# Tuning an antibody against a bacterial rhodanese-like domain

The target was a bacterial protein containing a rhodanese-like domain, and the binder was an antibody Fv, the paired variable domains of a heavy and a light chain. Every structure here is a computer model, and every binding outcome is a prediction drawn from such models.

Target sequence: MQTLTAEQLRRVIEGPQRVPVINVLDQDSYEQKHIPESVSVPLSEPNFVDQVDEQVSNCTDPVVVYCASSSCDASERAAEKLERAGFTGVRDFEAGVEGWAEAGYRLEGEGESRPN

Starting antibody: VH: DVQLQESGPSLVKPSQTLSLTCSVTGDSVNSSRRSWIRKFPGNRLEYMGYVSRFGAEYYNPSLKSRISITRDTSKNQYYLDLNSVTTEDTATYYCANNPRGYWGQGTLVTVSA VL: DIVLTQSPATLSVTPGNSVSLSCRASQSVSINLHWYQQKSHESPRLLIKFASSLMSGIPSRFSGSGSGTDFTLSINSVETEDFGMYFCQQSHLGKYTFGGGTKLEIK

Co-folded model of the target and the binder:
């Protein structure tokens, strides 16, 4: 399983090709705060793999998963589930929502003020 | 280059089963989600259902008792069966791989006595 | 069951002017909202996926915005090839519905 840093994820998001960035927490957590341009696909959904598959054209396409923090293992479990299903471009942003904020990057959601 | 092509009857009688085939080229039928969508007269679109590359099925609840979507990897095709049709099932039927953006040309099916 | 309401039903515009098309969801779909164009006798064409991601080959005069329940498709400086039907479609939690469409026509 491959991982990436917050700076690497920022470059992915700002890049010319959209790479799916998947928040694997429950929908309520996503709605409160999430990385901009990311989508909610809870790991708890029975059709999790199918929902992620919708985000890509091929199972070889790059996909990033993340959860709340480096102490949250949900994104690692999500990446393993996707790899077992045949996804070969999965990367885990282990630092999660907290690591994104600690790097100084903006979050979105109902619990977030506009940047200022 | 991925292409999808619908085939099947253009006229079906009420109470019969509508059966359509989607032929896939440039991709394996098992490599992605395979959907059916229809467009009624008056420009209303309805998502009918899909079969995932993992075999999971989704059917629109309004059709659930009447619809089946299946696939055949040896022919690289997938199918729509819609039972007990009425004149209200008259529509243009599309096979699709949305939201990836691949659609067939569509086939008009008229349900008439 | 998530209902998508598109407004207006018909939008008349002179080429060169800009327009915005609205899609409102009956409950939050996050950013799982996609925009299609369909011209007469053609298959739908995906313009924008996930609220704001422009598909390859789509002119930059198209843009999308929104999240949750309120979404907008914007066309800056409408061209004659842009007239036709526009549909929003949601895919939240693997459940799929379409809006009723907006017809963009020449004024």
């Amino acid at each position: 399983m491959q991982t990436l840093t917050a700076e690497q994820l920022r470059r992915v998001i700002e890049g010319p090709q959209r790479v799916p960035v998947i928040n694997v927490l429950d929908q309520d957590s996503y709605e409160q705060k999430h990385i901009p341009e990311s989508v909610s696909v809870p790991l708890s959904e029975p059709n999790f793999v199918d929902q992620v598959d919708e985000q890509v054209s091929n199972c070889t396409d790059p996909v990033v998963v993340y959860c709340a923090s480096s102490s949250c293992d949900a994104s690692e479990r999500a990446a393993e589930k996707l790899e077992r299903a045949g996804f070969t471009g999965v990367r885990d942003f282990e630092a999660g929502v907290e690591g994104w904020a600690e790097a100084g990057y903006r979050l979105e959601g109902e619990g977030e003020s506009r940047p200022n | 280059d991925v292409q999808l092509q619908e085939s099947g009857p253009s006229l079906v009688k009420p109470s019969q089963t509508l059966s359509l085939t989607c032929s896939v080229t440039g991709d394996s039928v098992n490599s992605s989600r395979r959907s059916w969508i229809r467009k009624f007269p008056g420009n209303r679109l309805e998502y009918m259902g899909y079969v995932s590359r993992f075999g999971a099925e989704y059917y629109n609840p309004s059709l659930k008792s009447r619809i089946s979507i299946t696939r055949d990897t040896s022919k690289n095709q997938y199918y729509l069966d819609l039972n007990s049709v009425t004149t209200e099932d008259t529509a243009t039927y599309y096979c699709a791989n949305n939201p990836r953006g691949y659609w067939g040309q569509g086939t008009l099916v008229t349900v008439s006595a | 069951d998530i209902v998508l309401t598109q407004s207006p039903a018909t939008l008349s515009v002179t080429p060169g002017n800009s327009v915005s098309l609205s899609c409102r969801a009956s409950q939050s779909v996050s950013i799982n909202l996609h925009w299609y164009q369909q011209k007469s006798h053609e298959s739908p064409r995906l313009l924008i996926k996930f609220a704001s991601s422009l598909m390859s080959g789509i002119p930059s005069r198209f843009s999308g915005s929104g999240s949750g329940t309120d979404f907008t498709l914007s066309i800056n400086s409408v061209e004659t090839e842009d007239f036709g039907m526009y549909f929003c479609q949601q895919s939240h939690l693997g459940k799929y519905t379409f809006g009723g469409g907006t017809k963009l026509e020449i004024k």

The site centered on an acidic helix bearing the target's D50, D53, E54 and Q55. Around it lay a second helix with Q27, Y30 and E31, a strand with V39 and S40, and loops carrying R18, N47 and S57.

Residues are numbered sequentially along each chain, not by an antibody scheme. Antibody residues are labeled heavy or light, and all others belong to the target. Each variant was compared with the reference, the best design up to that point.

## Heavy CDR2 beside D50

Engineered into the starting design, heavy S52K was predicted to loosen binding greatly. The serine had sat against the target's D50 and hydrogen-bonded to it. Lysine seems a natural partner for aspartate, but the variant had no reliable docked structure. The longer side chain probably lacked room, and the reference stayed unchanged.

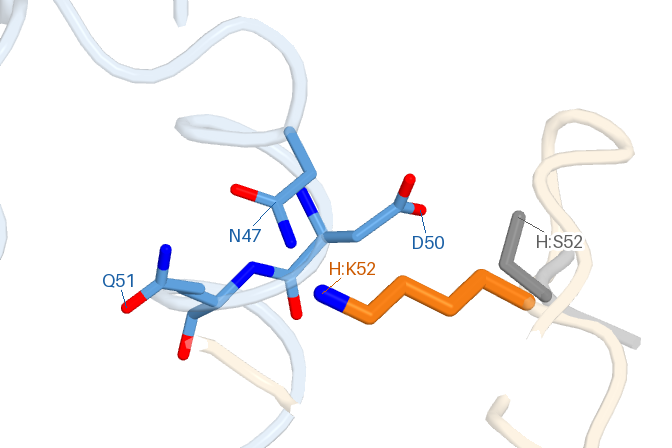
Heavy S52K is overlaid on the earlier pose near N47, D50 and Q51, with the old side chain gray, the new one orange and target residues blue. These views use one predicted model apiece and draw its polar contacts as dashes; only those that persist from model to model count as bonds in the text.

## Light CDR3 and CDR2

Let's talk about light L93F, which left predicted binding about the same. The leucine had only grazed the target, whereas phenylalanine rested against Q27, P42 and E45. Heavy CDR2 also gained packing, but light S30 lost its hydrogen bond to Y30. The extra contact brought no net benefit, and the swap was not kept.

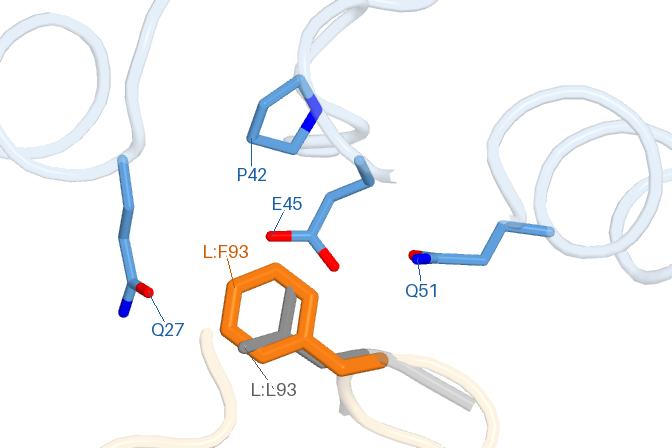
Light L93F is shown with the target's Q27, P42, E45 and Q51.

In the light F50N variant, the modeled interaction was preserved. The CDR2 phenylalanine had lain against the target's R18 and Q55, and asparagine replaced that packing with a hydrogen bond to Q55. Light K49 picked up a bond to the E54 backbone, while light S30 and light S91 lost their hydrogen bonds. It looked like an even trade, and phenylalanine stayed.

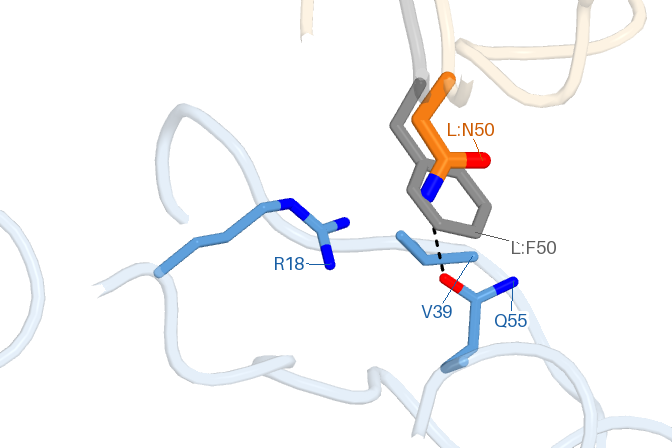
Light F50N is shown with the target's R18, V39 and Q55.

The predicted effect of light S91P on binding was negative. This CDR3 serine had hydrogen-bonded to the target's E54, and the proline variant could not be placed with confidence. Proline has no hydroxyl and restricts the backbone, and either property might explain the loss. The swap was dropped.

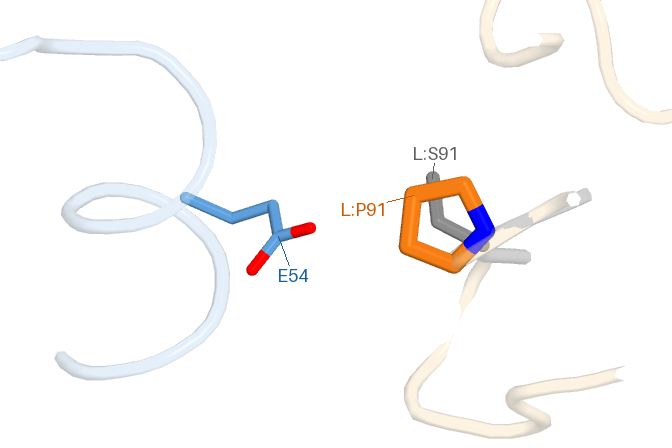
Light S91P is shown with the target's E54.

## The loops around E54 and D50

Built into the reference, heavy P99R + light Y96S tightened predicted binding substantially. Heavy P99, in CDR3, had hardly reached the target's E54. Arginine packed against that glutamate, formed a salt bridge with it and hydrogen-bonded to its backbone. Light Y96 had packed on and hydrogen-bonded to E54 too, but the serine replacing it made no lasting contact.

Nearby, heavy R33 exchanged a backbone hydrogen bond to D50 for a salt bridge, heavy CDR2 gained packing, and light S30 and light S91 lost hydrogen bonds. Plausibly, the smaller serine made room for a charged partner better suited to E54, though neither swap was tried alone. The pair became the new reference.

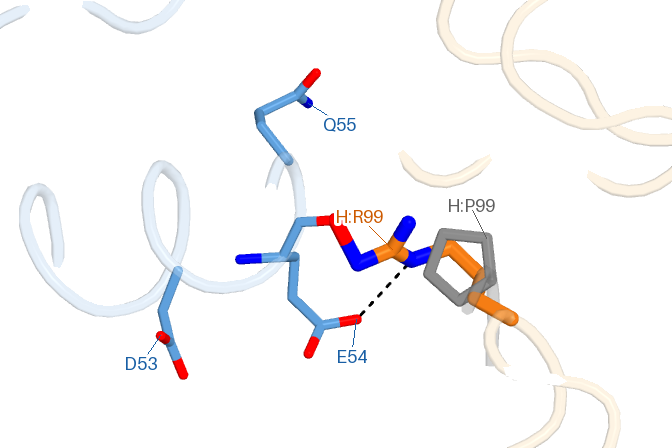
Heavy P99R is shown with the target's D53, E54 and Q55.

Consider heavy S52Y, which was predicted to hurt binding badly. Tyrosine retained a hydroxyl but carried it on a large ring, far from where serine's had met the target's D50. No dependable pose emerged, and serine stayed. With lysine and tyrosine both faring poorly, size was the likely problem.

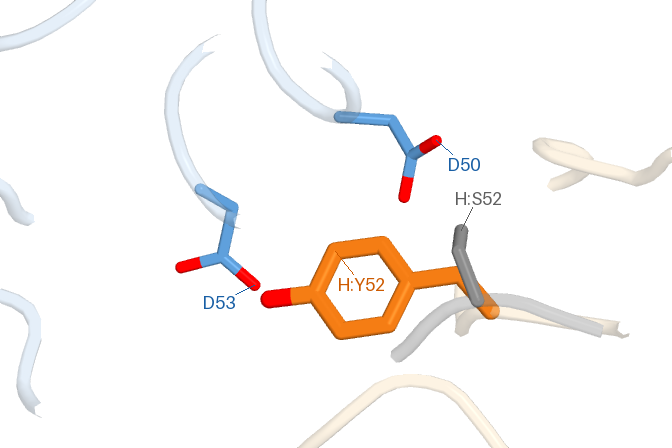
Heavy S52Y is overlaid on the earlier pose near the target's D50 and D53.

## The light chain near R18 and V39

In the light F50K variant, the computed interaction was severely weakened, leaving no trustworthy pose. The swap replaced the ring lying against the target's R18 and Q55 with a positive charge. Since neutral asparagine had been tolerated, repulsion from R18 was a likelier cause than losing the ring. Lysine was rejected.

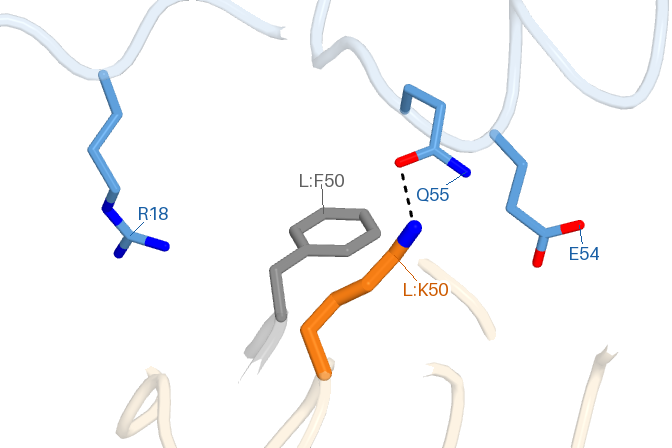
Light F50K is shown with the target's R18, E54 and Q55.

The modeled effect of light I31L was strongly positive. In CDR1, isoleucine had packed against the target's V39, and leucine kept that contact while also reaching E37. Leucine branches one carbon farther from the backbone, which may have fitted this surface better. Heavy R99 lost its hydrogen bond to the E54 backbone, so the contacts only partly explain such a large gain. This variant became the reference.

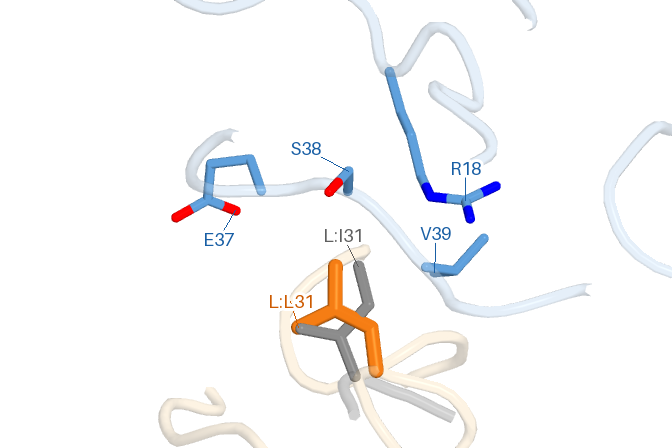
Light I31L is shown with the target's R18, E37, S38 and V39.

Introduced into that reference, light F50T preserved predicted binding. Threonine gave up the ring's packing on R18 and Q55 and merely brushed V39 and Q55. Meanwhile, light S53 hydrogen-bonded to R18 and light S30 packed against S40, perhaps compensating. The ring again seemed dispensable when its replacement was neutral, but with nothing gained it was retained.

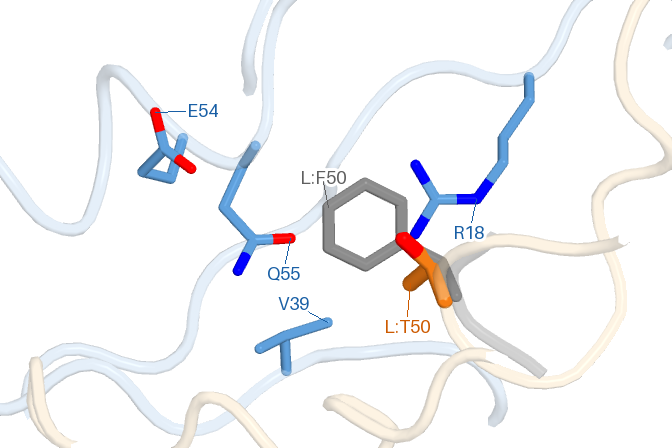
Light F50T is shown with the target's R18, V39, E54 and Q55.

## Light CDR3 near N47 and Q51

Let's turn to light G94E, which was computed to hurt binding considerably. Glycine had made only glancing contact with the target's Q51, and glutamate did no more with N47. New hydrogen bonds appeared from heavy Y50 to N47 and from heavy R99 to the D53 backbone, so the contacts do not explain the decline. Loop strain or a negative charge near an acidic surface may have contributed. Glycine stayed.

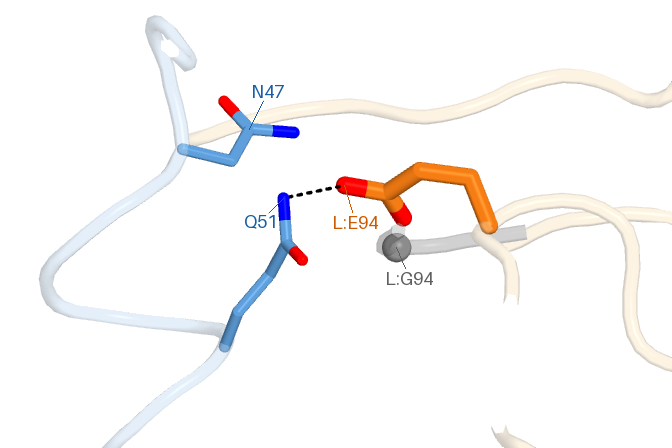
Light G94E is shown with the target's N47 and Q51.

In the light G94P variant, the predicted interaction was also much weaker, and the model offered no convincing pose. Glycine had little contact to lose, but it permits backbone angles that other residues struggle to adopt. Poor results with both glutamate and proline suggested that the loop relied on its flexibility or tiny size. The reference was unchanged.

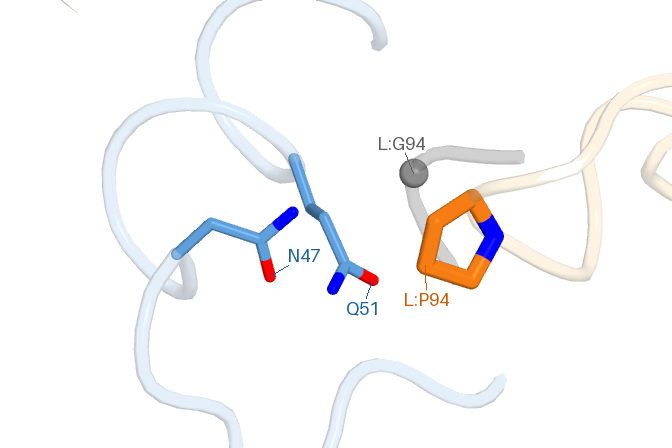
Light G94P is overlaid on the earlier pose near the target's N47 and Q51.

## Heavy arginines and light CDR1

The predicted effect of heavy R53Y + light N32D was sharply negative. Heavy R53 had packed against the target's D53 and formed a salt bridge, while light N32 had hydrogen-bonded to Q55. The variant had no reliable pose and was discarded. Removing a positive charge and adding a negative one could each be costly beside an acidic helix, but their effects could not be separated.

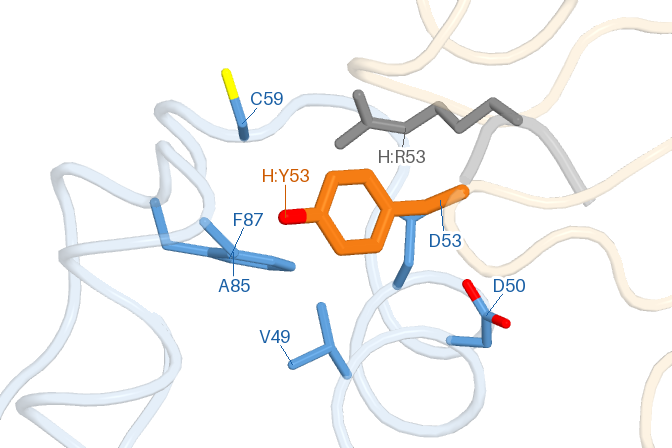
Heavy R53Y is shown with target residues including V49, D50, D53 and A85.

Engineered into the reference, heavy R33H + light S30K was expected to loosen binding drastically. Heavy R33, in CDR1, had packed against E54 and formed a salt bridge. Light S30 had nestled against Y30 and hydrogen-bonded to the S40 backbone. Histidine is shorter than arginine and mostly uncharged, and lysine may have crowded the serine's niche. With no credible pose, neither swap could be singled out, and both were dropped.

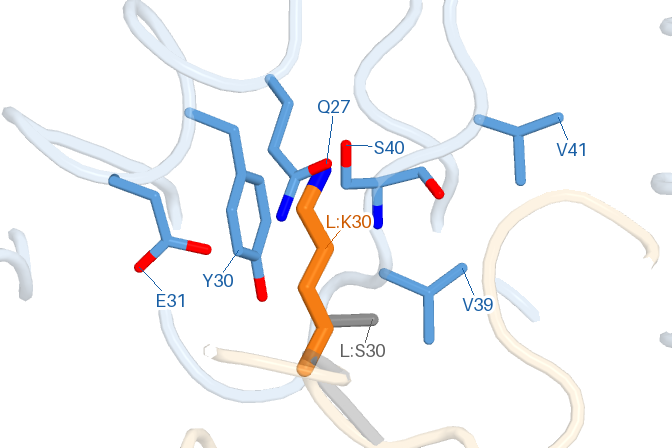
Light S30K is overlaid on the earlier pose near target residues including Y30, V39 and S40.

Now take heavy R33Q, which hurt predicted binding heavily on its own. Glutamine still packed against the target's E54 and hydrogen-bonded to it, and heavy Y50 added a hydrogen bond to the same residue. The salt bridge, however, was gone. Neutral hydrogen bonds apparently could not replace the charge, a reading that also fits the histidine variant. Arginine stayed.

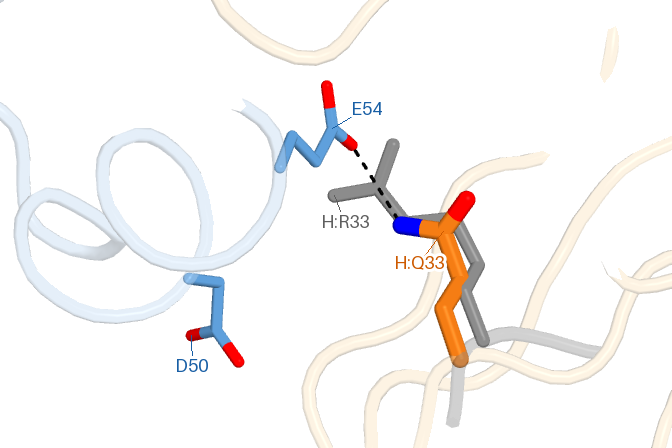
Heavy R33Q is shown with the target's D50 and E54.

## Light CDR3 beside P42 and E45

In the light L93G variant, the modeled interaction was strengthened. By this stage the leucine packed against the target's P42 and E45. Glycine gave up those contacts, and its backbone hydrogen-bonded to N47. Since phenylalanine's added packing had not helped earlier, a loop free to make this bond may have mattered more than side-chain bulk. The swap was kept.

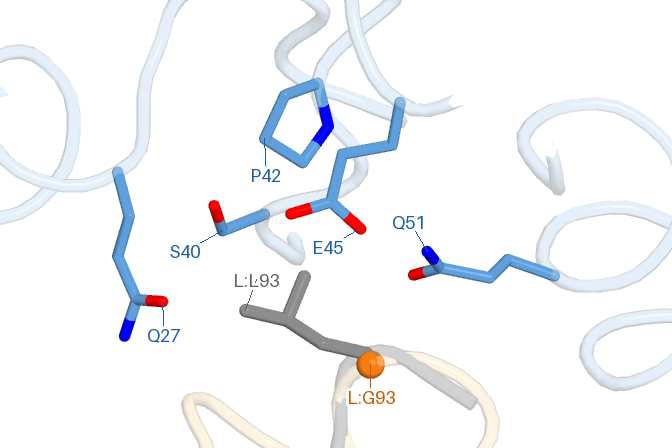
Light L93G is shown with target residues including Q27, P42, E45 and Q51.

## What the target wants

The best design combined heavy P99R + light I31L + light L93G + light Y96S. It had a confidently modeled interface and was predicted to bind far better than the starting antibody.

Final antibody: VH: DVQLQESGPSLVKPSQTLSLTCSVTGDSVNSSRRSWIRKFPGNRLEYMGYVSRFGAEYYNPSLKSRISITRDTSKNQYYLDLNSVTTEDTATYYCANNRRGYWGQGTLVTVSA VL: DIVLTQSPATLSVTPGNSVSLSCRASQSVSLNLHWYQQKSHESPRLLIKFASSLMSGIPSRFSGSGSGTDFTLSINSVETEDFGMYFCQQSHGGKSTFGGGTKLEIK

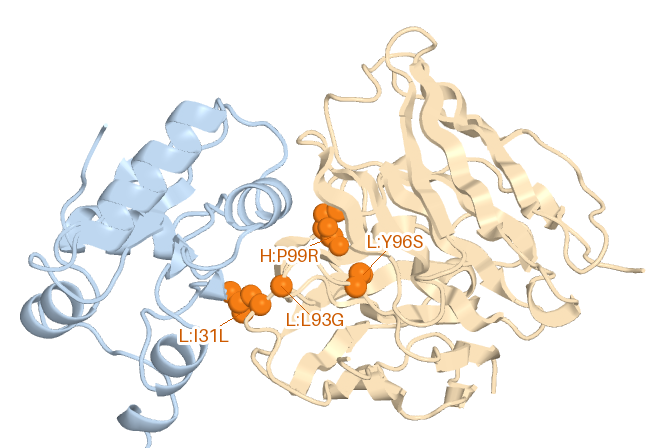
The final complex shows the target in pale blue, the antibody in pale orange and the changed side chains as orange spheres.

The predictions favor positive charge aimed at the acidic helix. Heavy R33 and heavy R99 formed salt bridges with the target's E54, and heavy R53 with D53. The evidence is clearest for heavy R33, since heavy R99 arrived together with light S96 and heavy R53 was changed only in a pair. Beside D50, the models favor a small hydrogen-bonding residue, heavy S52. Heavy F54, resting on V49 and A85, and heavy R100, bonded to the S57 backbone, also supported the interface but were never varied.

On the light chain, the predictions favor leucine at position 31 against the target's E37 and V39, glycine at 93 and 94, and serine over proline at 91. Light 50 accepted neutral residues of quite different sizes. Light S28, S30, N32 and H92 supplied polar contacts, though none was tested alone.

The models argue against bulk at heavy 52, a neutral residue at heavy 33, lysine at light 50 beside the target's R18, proline at light 91 or 94, and glutamate at light 94. They favor positive charge only where it has both an acidic partner and room to reach it.